# A nanobody against a DUF385 protein from Nocardia stercoris

The starting design was a 113-residue nanobody directed at a DUF385 domain-containing protein from *Nocardia stercoris*. No binding was measured, and every structure and outcome here is a model's prediction.

Target sequence: MRIQRAANWVVTRLLRSPLAGGPGRSLILLHVVGRKSGKKYDVPVAYVRDGDELVIGSPFGWMRNLRTGEPLAVHYLGRPHTADVVVHTAADAVAADYTVICRGNKQFASFNNIRLDATGNPDTGDLRAAWELGARSARLRIR

Starting nanobody: QVQLVESGGGLVQPGRSLRLSCAASGYITSHFEMAWYRQAPGKQRELVASILGNDFTDYADSVKGRFTISRDNGKNTVYLQMNSLKPEDTAVYYCNVSFLEYWGQGTQVTVSS

This is the structural model for those sequences.
């Protein structure tokens, strides 16, 4: 119990530190505020960089708490930032964002049952199926 | 390292109930979004239910009103209470946390006469 709590606490603290930008997976820590409770949740999310934007995707409920035009507090590369957010829910927009993510993160594609062809492009049928099962996306611009 | 272990599956008759458990190594249930997925033979894995704190609870349309996701603060365990089970609920059920991009073995649920 105590060791387990320390391990989870260390992961969250690492993402809030200068060491968060080390080698390995690109994670950003989102500070999502629950609208019913006002409680702040620390949500680590994998991202893929596309120009000056970070692209994220999830079928999870916290994604519906994000709003285009509402700034989001984050820890990016270990430092606190505010991100401008554009949320995508339409099938074509989500598929475009997931294509970027899947090309940059094969494990994300495999995890989401999205097959990649020989050139690394995701299967369009699998992208549509993911969207029908709730997949949504967002683009973050770090201020 | 976070390890997730699913349990509680089995063979049951239609209309019966099962409770699945997801025991996590590490203290993650209150800090991370946890989810149950399922995969039937020949089908894609689908999100069944997810939970983050008291503010974010979500269900697939096919299970709303029948399944309830919950967590036990302090036991690092997430549950899926499955009531009024139907043959189409037959699948391997997996739990996962939002940033871990791997799958364990899951637990089999079979609903059959």
């Amino acid at each position: 119990m105590r060791i387990q709590r320390a391990a989870n606490w260390v992961v969250t603290r690492l993402l809030r530190s200068p060491l968060a930008g080390g080698p390995g997976r690109s994670l950003i820590l989102l500070h999502v505020v629950g609208r019913k409770s006002g409680k702040k949740y620390d949500v680590p999310v994998a991202y893929v960089r596309d120009g000056d934007e970070l692209v994220i995707g999830s079928p999870f409920g916290w994604m519906r708490n994000l709003r285009t035009g509402e700034p989001l507090a984050v820890h990016y590369l270990g430092r606190p930032h505010t991100a401008d957010v554009v949320v995508h829910t339409a099938a074509d927009a989500v598929a475009a964002d997931y294509t970027v993510i899947c090309r940059g993160n094969k494990q994300f594609a495999s995890f989401n049952n999205i097959r990649l062809d020989a050139t690394g492009n995701p299967d369009t049928g699998d992208l549509r199926a993911a969207w029908e099962l709730g997949a949504r996306s967002a683009r973050l611009r770090i201020r | 390292q976070v390890q997730l272990v699913e349990s509680g599956g089995g063979l049951v008759q239609p209309g019966r109930s099962l409770r699945l458990s997801c025991a996590a190594s590490g203290y993650i249930t209150s800090h991370f979004e946890m989810a149950w997925y399922r995969q039937a033979p020949g089908k894609q894995r689908e999100l069944v239910a997810s939970i983050l704190g008291n503010d974010f609870t979500d269900y697939a349309d096919s299970v709303k009103g029948r399944f309830t996701i919950s967590r036990d603060n302090g036991k690092n365990t997430v549950y899926l209470q499955m009531n009024s089970l139907k043959p189409e609920d037959t699948a391997v059920y997996y739990c996962n946390v939002s940033f871990l991009e791997y799958w364990g073995q899951g637990t089999q649920v079979t609903v059959s006469s």

Numbering runs sequentially along each chain and follows no antibody scheme. The binder's E33, A35, Y37, L47 and S98 gathered around F60, in a target loop. CDR2 lay against target Y41 and the helical stretch from G61 to N65, where binder D58 formed a salt bridge with R64. CDR3 reached target P44, Q107 and F111.

## CDR2 beside target Y41 and W62

Were the binder to take on F56K, the predicted result would be a loss of binding. The CDR2 phenylalanine had packed against target V32, G34, Y41, G61, W62 and N65. A flexible, charged lysine may be a poor substitute among these rings, but the variant could not be placed reliably, and it was dropped.

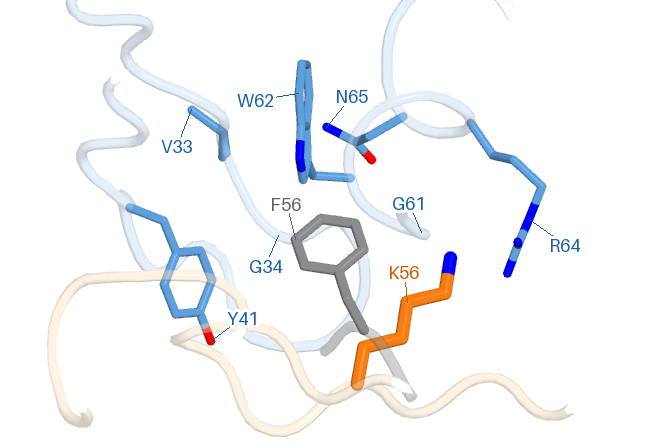
F56K laid onto the earlier pose, with the old side chain gray, the new one orange and target residues, including Y41, W62 and N65, blue. Dashes in these pictures mark polar contacts in a single prediction; the text follows the consensus of the predictions, so the two can differ.

The A35D, F56S and Y102F form of the binder was predicted to grip the target less tightly. It put a charge where A35 had met target F60, removed the ring at 56, and altered a CDR3 residue that only grazed the target. With the pose uncertain, the cause could not be assigned, and the starting sequence remained the working design.

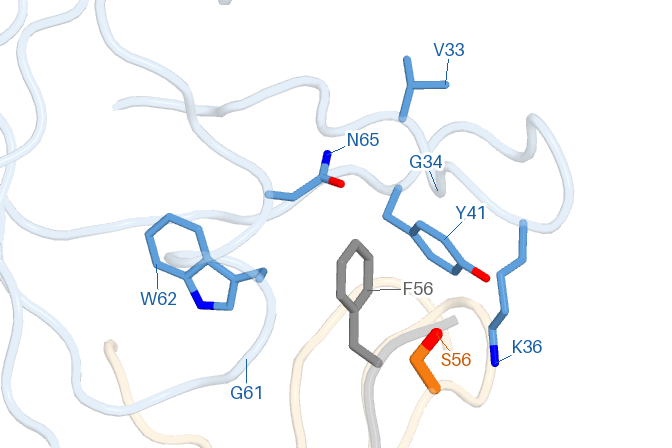
F56S laid onto the earlier pose, near target Y41, G61, W62 and N65.

## CDR3 across the target's strands and helix

Incorporating E101F was expected to boost affinity greatly. The glutamate had lain against target Q107 and F111, with a backbone hydrogen bond to Q107. Phenylalanine gave up that bond but packed against both residues and added A46, suggesting that this largely nonpolar patch suited a ring better than a charge. The pose shifted: binder F32 reached target V11, while binder E33 and Y37 lost some contacts. This became the working design.

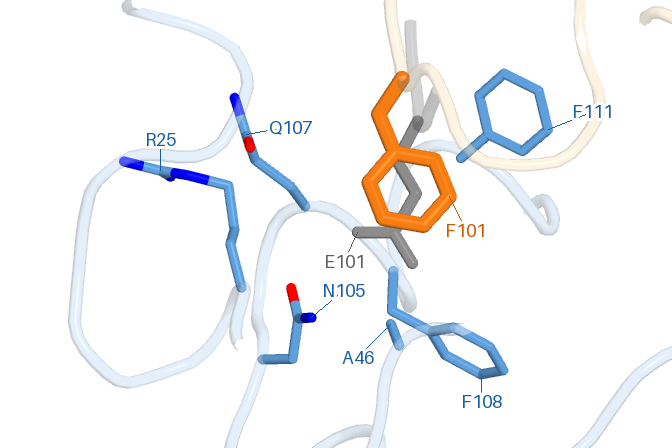
E101F among target A46, Q107, F108 and F111.

Per the model, F99P probably enhanced recognition of the target. Proline kept the phenylalanine's contacts with target L27 and P44 and added V45. Its compact ring may have fitted the strand surface more closely while stiffening CDR3. The pose moved again, bringing binder H31 against target P44 and binder D58 against G61. The mutation was carried forward.

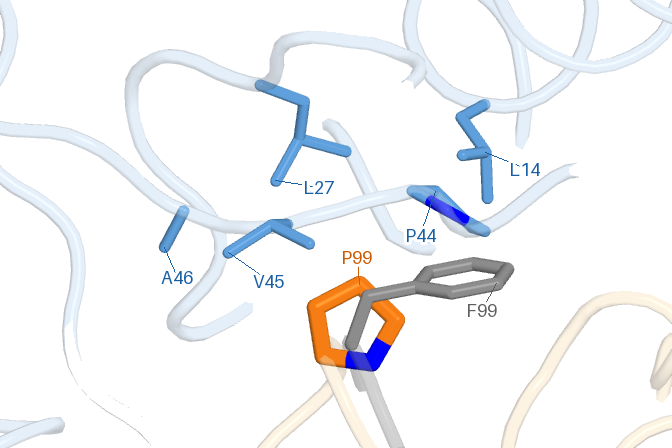
F99P beside target L27, P44 and V45.

## The target stretch from F60 to N65

Carrying E33Q, F56A and D58N, the binder was predicted to attach less firmly. In CDR1, Q33 stayed against target F60 but lacked the hydrogen bond to W62. In CDR2, A56 kept Y41 but no longer reached G61 or W62, and neutral N58 lost the salt bridge to R64. These changes could not be weighed separately, and the variant was set aside.

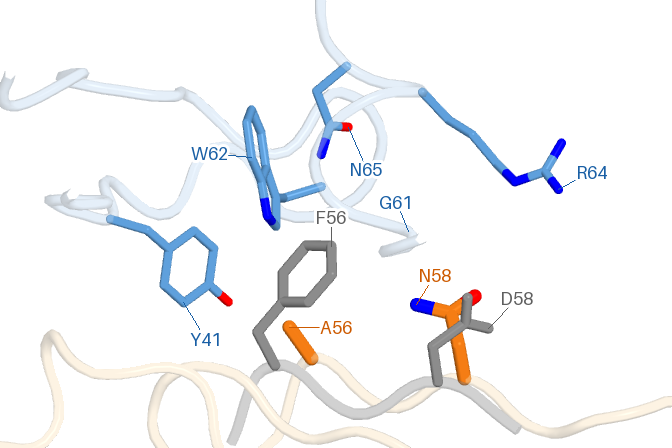
F56A and D58N near target Y41, G61, W62 and R64.

With H31N, F56Y and Y102R, the binder held the target more firmly in the model. N31 reproduced the histidine's contacts with target D42 and P44, and position 102 still only brushed F111. Y56 preserved the ring's packing while adding hydrogen bonds to target N65 and the backbone of G61. That made its hydroxyl a plausible source of the gain, though it was never tested alone. All three mutations entered the working design.

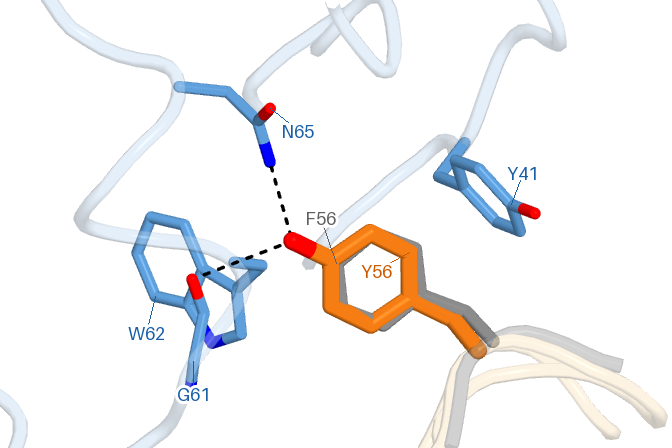
F56Y with target Y41, G61, W62 and N65.

Were the binder to take on D58A, the computed result would be weaker binding. Aspartate had touched target G61 and paired with R64, whereas alanine made no lasting contact. The lost charge pair was the likely cause, and D58 stayed.

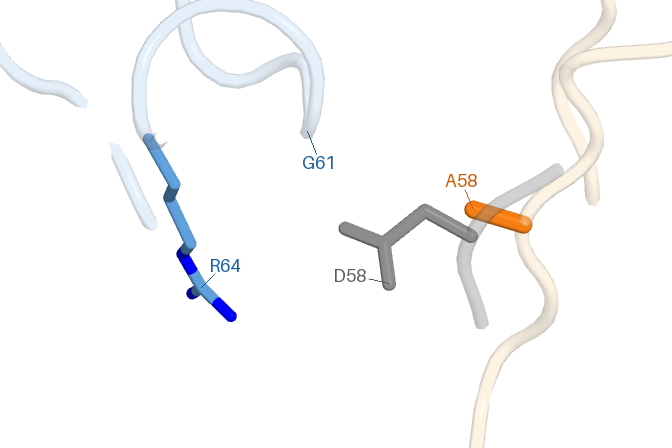
D58A opposite target G61 and R64.

## The nonpolar surfaces at target L27, F60 and F111

The P99E form of the binder was predicted to grip the target far less tightly. Glutamate kept target P44 but lost L27, and binder N31 lost its hydrogen bond to the target's D42 backbone. A charge probably suited this nonpolar spot poorly, and the loop may have missed proline's rigidity. P99 was retained.

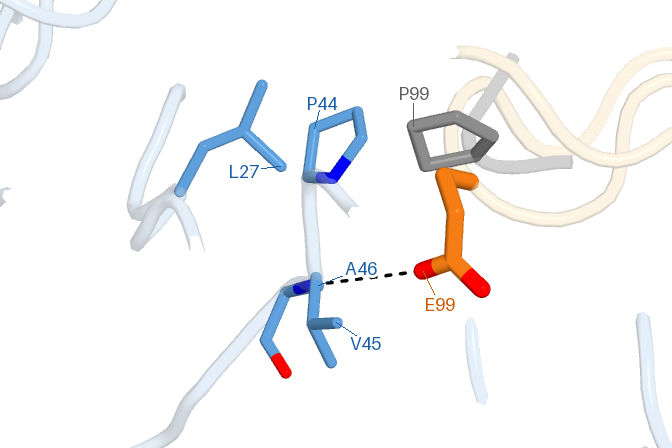
P99E near target L27, P44, V45 and A46.

Incorporating S50V was expected to reduce affinity sharply. Both side chains at this CDR2 position touched target F60. With valine, however, binder A35 lost F60, D58 lost its salt bridge and P99 lost target L27, although Y56 gained a hydrogen bond. The branched side chain may have crowded F60 and unsettled its neighbours. Serine stayed.

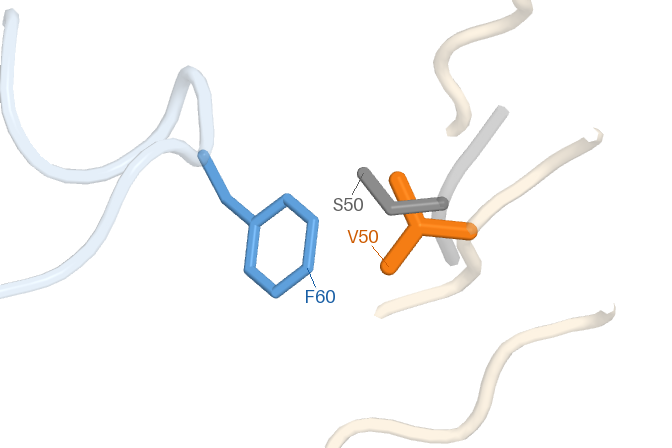
S50V against target F60.

Per the model, F101Y probably left recognition of the target about the same. Tyrosine still packed against target Q107, F108 and F111, though no longer A46. The hydroxyl brought no evident benefit, and the working design kept F101.

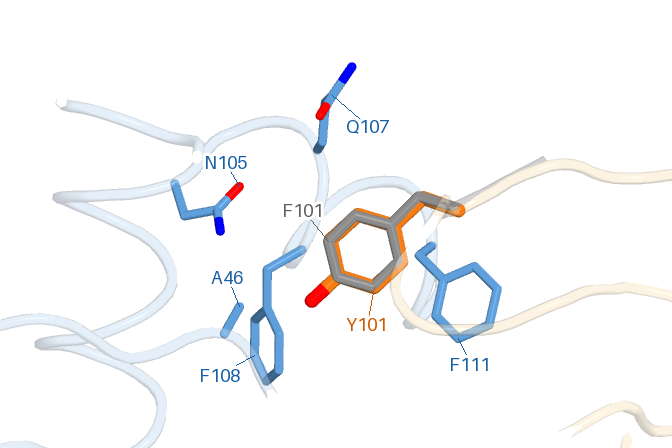
F101Y among target A46, Q107, F108 and F111.

## The edge at target K39 and the central patches

Carrying D55G, the binder was expected to attach less firmly. The CDR2 aspartate had formed a salt bridge with target K39 and a hydrogen bond with Y41, and glycine could supply neither. Binder N54 picked up contacts with target K40 and Y41, apparently without making up the difference. D55 was kept.

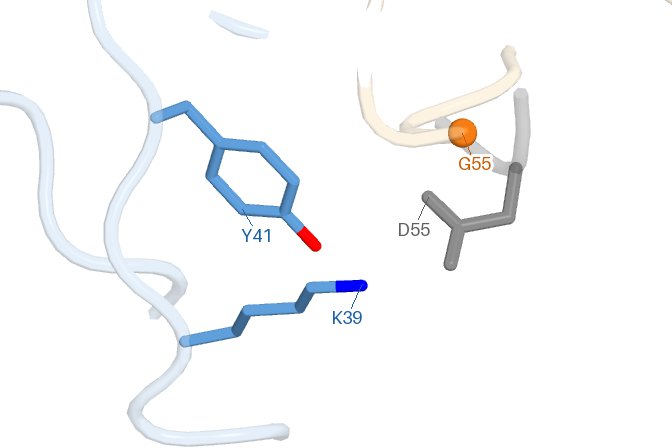
D55G beside target K39 and Y41.

With D55F, D58T and F101L, the binder held the target far less firmly in the prediction. Both CDR2 salt bridges disappeared, leaving only glancing contacts with target K39 and R64. L101 kept most of the phenylalanine's partners and made a backbone hydrogen bond to Q107, but lost A46. The decline was consistent with the single mutations at 55 and 58, although leucine's share was unknown. None was adopted.

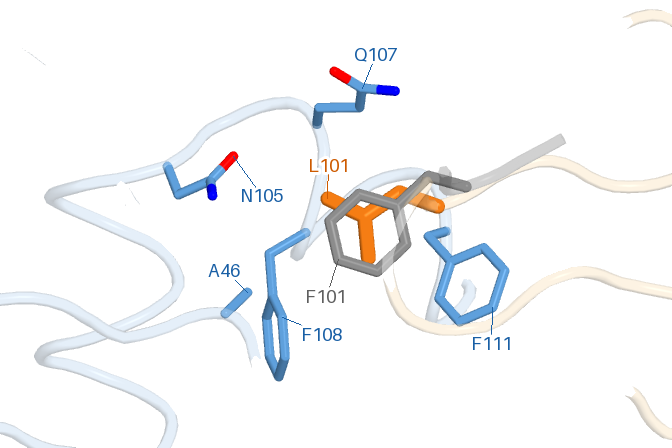
F101L near target A46, Q107, F108 and F111.

Were the binder to take on S50M, S98E and F101Y, the modelled result would be a large loss of binding. Y101 added contacts with target R25 and N105, and had been roughly neutral alone, so suspicion fell on the other two. M50 put more bulk against target F60, and E98 pressed a charge against F60 and F111, which serine had scarcely touched. The working design was unchanged.

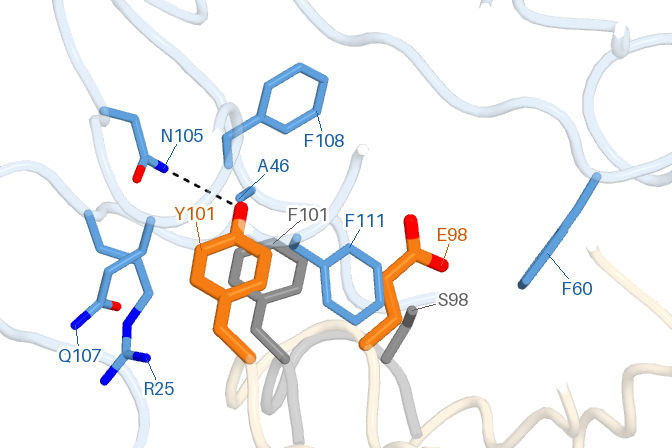
F101Y and S98E with target R25, F60, N105 and F111.

The E33F, D58E and R102Y form of the binder was predicted to grip the target much less tightly. F33 packed against target F60 and W62, E58 preserved the R64 salt bridge, and Y102 made no persistent contact. The pose shifted, and binder T29 and N31 lost their contacts with target V11, D42 and P44. Larger side chains at 33 or 58 might have displaced CDR1, but neither was isolated. The variant was discarded.

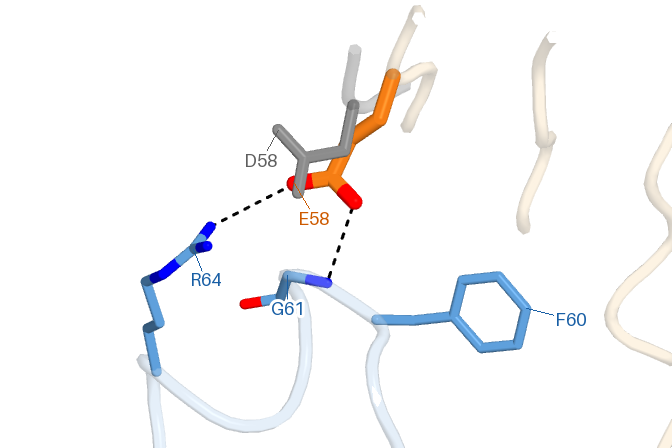
D58E near target F60, G61 and R64.

## CDR1 contacts

Incorporating T29V was expected to reduce affinity. Threonine and valine are similar in shape, and both packed against target V11, so the contacts did not explain the loss. T29 was retained.

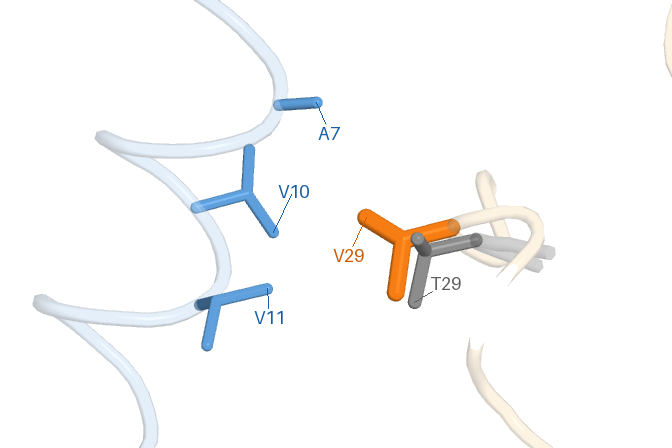
T29V beside target A7, V10 and V11.

Per the model, E33Q alone probably enhanced recognition of the target. Glutamine stayed against target F60 but gave up the hydrogen bond to W62. Elsewhere, binder L100 gained a backbone hydrogen bond to target Q107, and binder T29 left V11. Removing a charge beside F60 without adding bulk may have outweighed the lost bond. The mutation was kept, and its gain suggested that the earlier E33Q, F56A and D58N variant had suffered from its CDR2 changes.

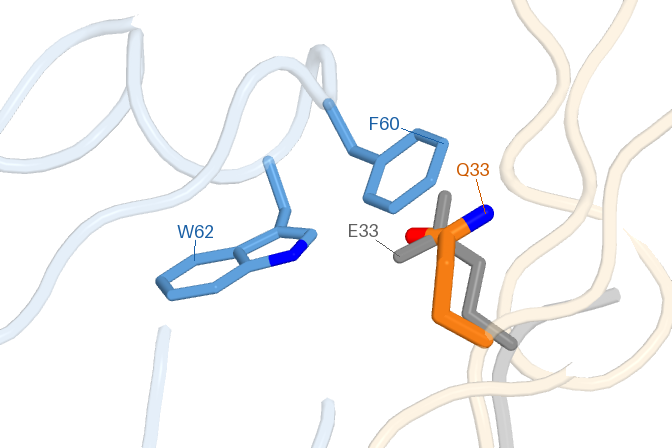
E33Q next to target F60 and W62.

## What the target wants from a binder

The best design carried H31N, E33Q, F56Y, F99P, E101F and Y102R. Its interface was modelled with confidence, and its predicted binding was far better than the start's.

Final nanobody: QVQLVESGGGLVQPGRSLRLSCAASGYITSNFQMAWYRQAPGKQRELVASILGNDYTDYADSVKGRFTISRDNGKNTVYLQMNSLKPEDTAVYYCNVSPLFRWGQGTQVTVSS

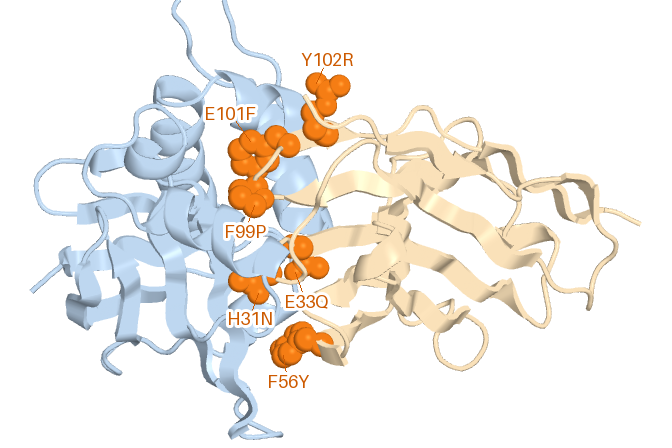
The final complex, with the target pale blue, the binder pale orange and the side chains that differ from the start as orange spheres.

The predictions favored an aromatic ring at binder position 101, against target A46, Q107, F108 and F111, and proline at 99, against target L27 and P44. In CDR2 they favored a ring at 56 beside target Y41 and W62, with tyrosine also able to bond to G61 and N65. Aspartates at binder 55 and 58 complemented target K39 and R64. Around target F60, the preferred binder residues were a small serine at 50 and a neutral glutamine at 33.

The predictions argued against removing either salt bridge, replacing the ring at 56 with a small or charged side chain, adding bulk at 50, or placing glutamate at 99 or 101. Valine at 29 was also disfavored. Acidic residues at 35 and 98 appeared only in combined variants, so the case against them was less certain.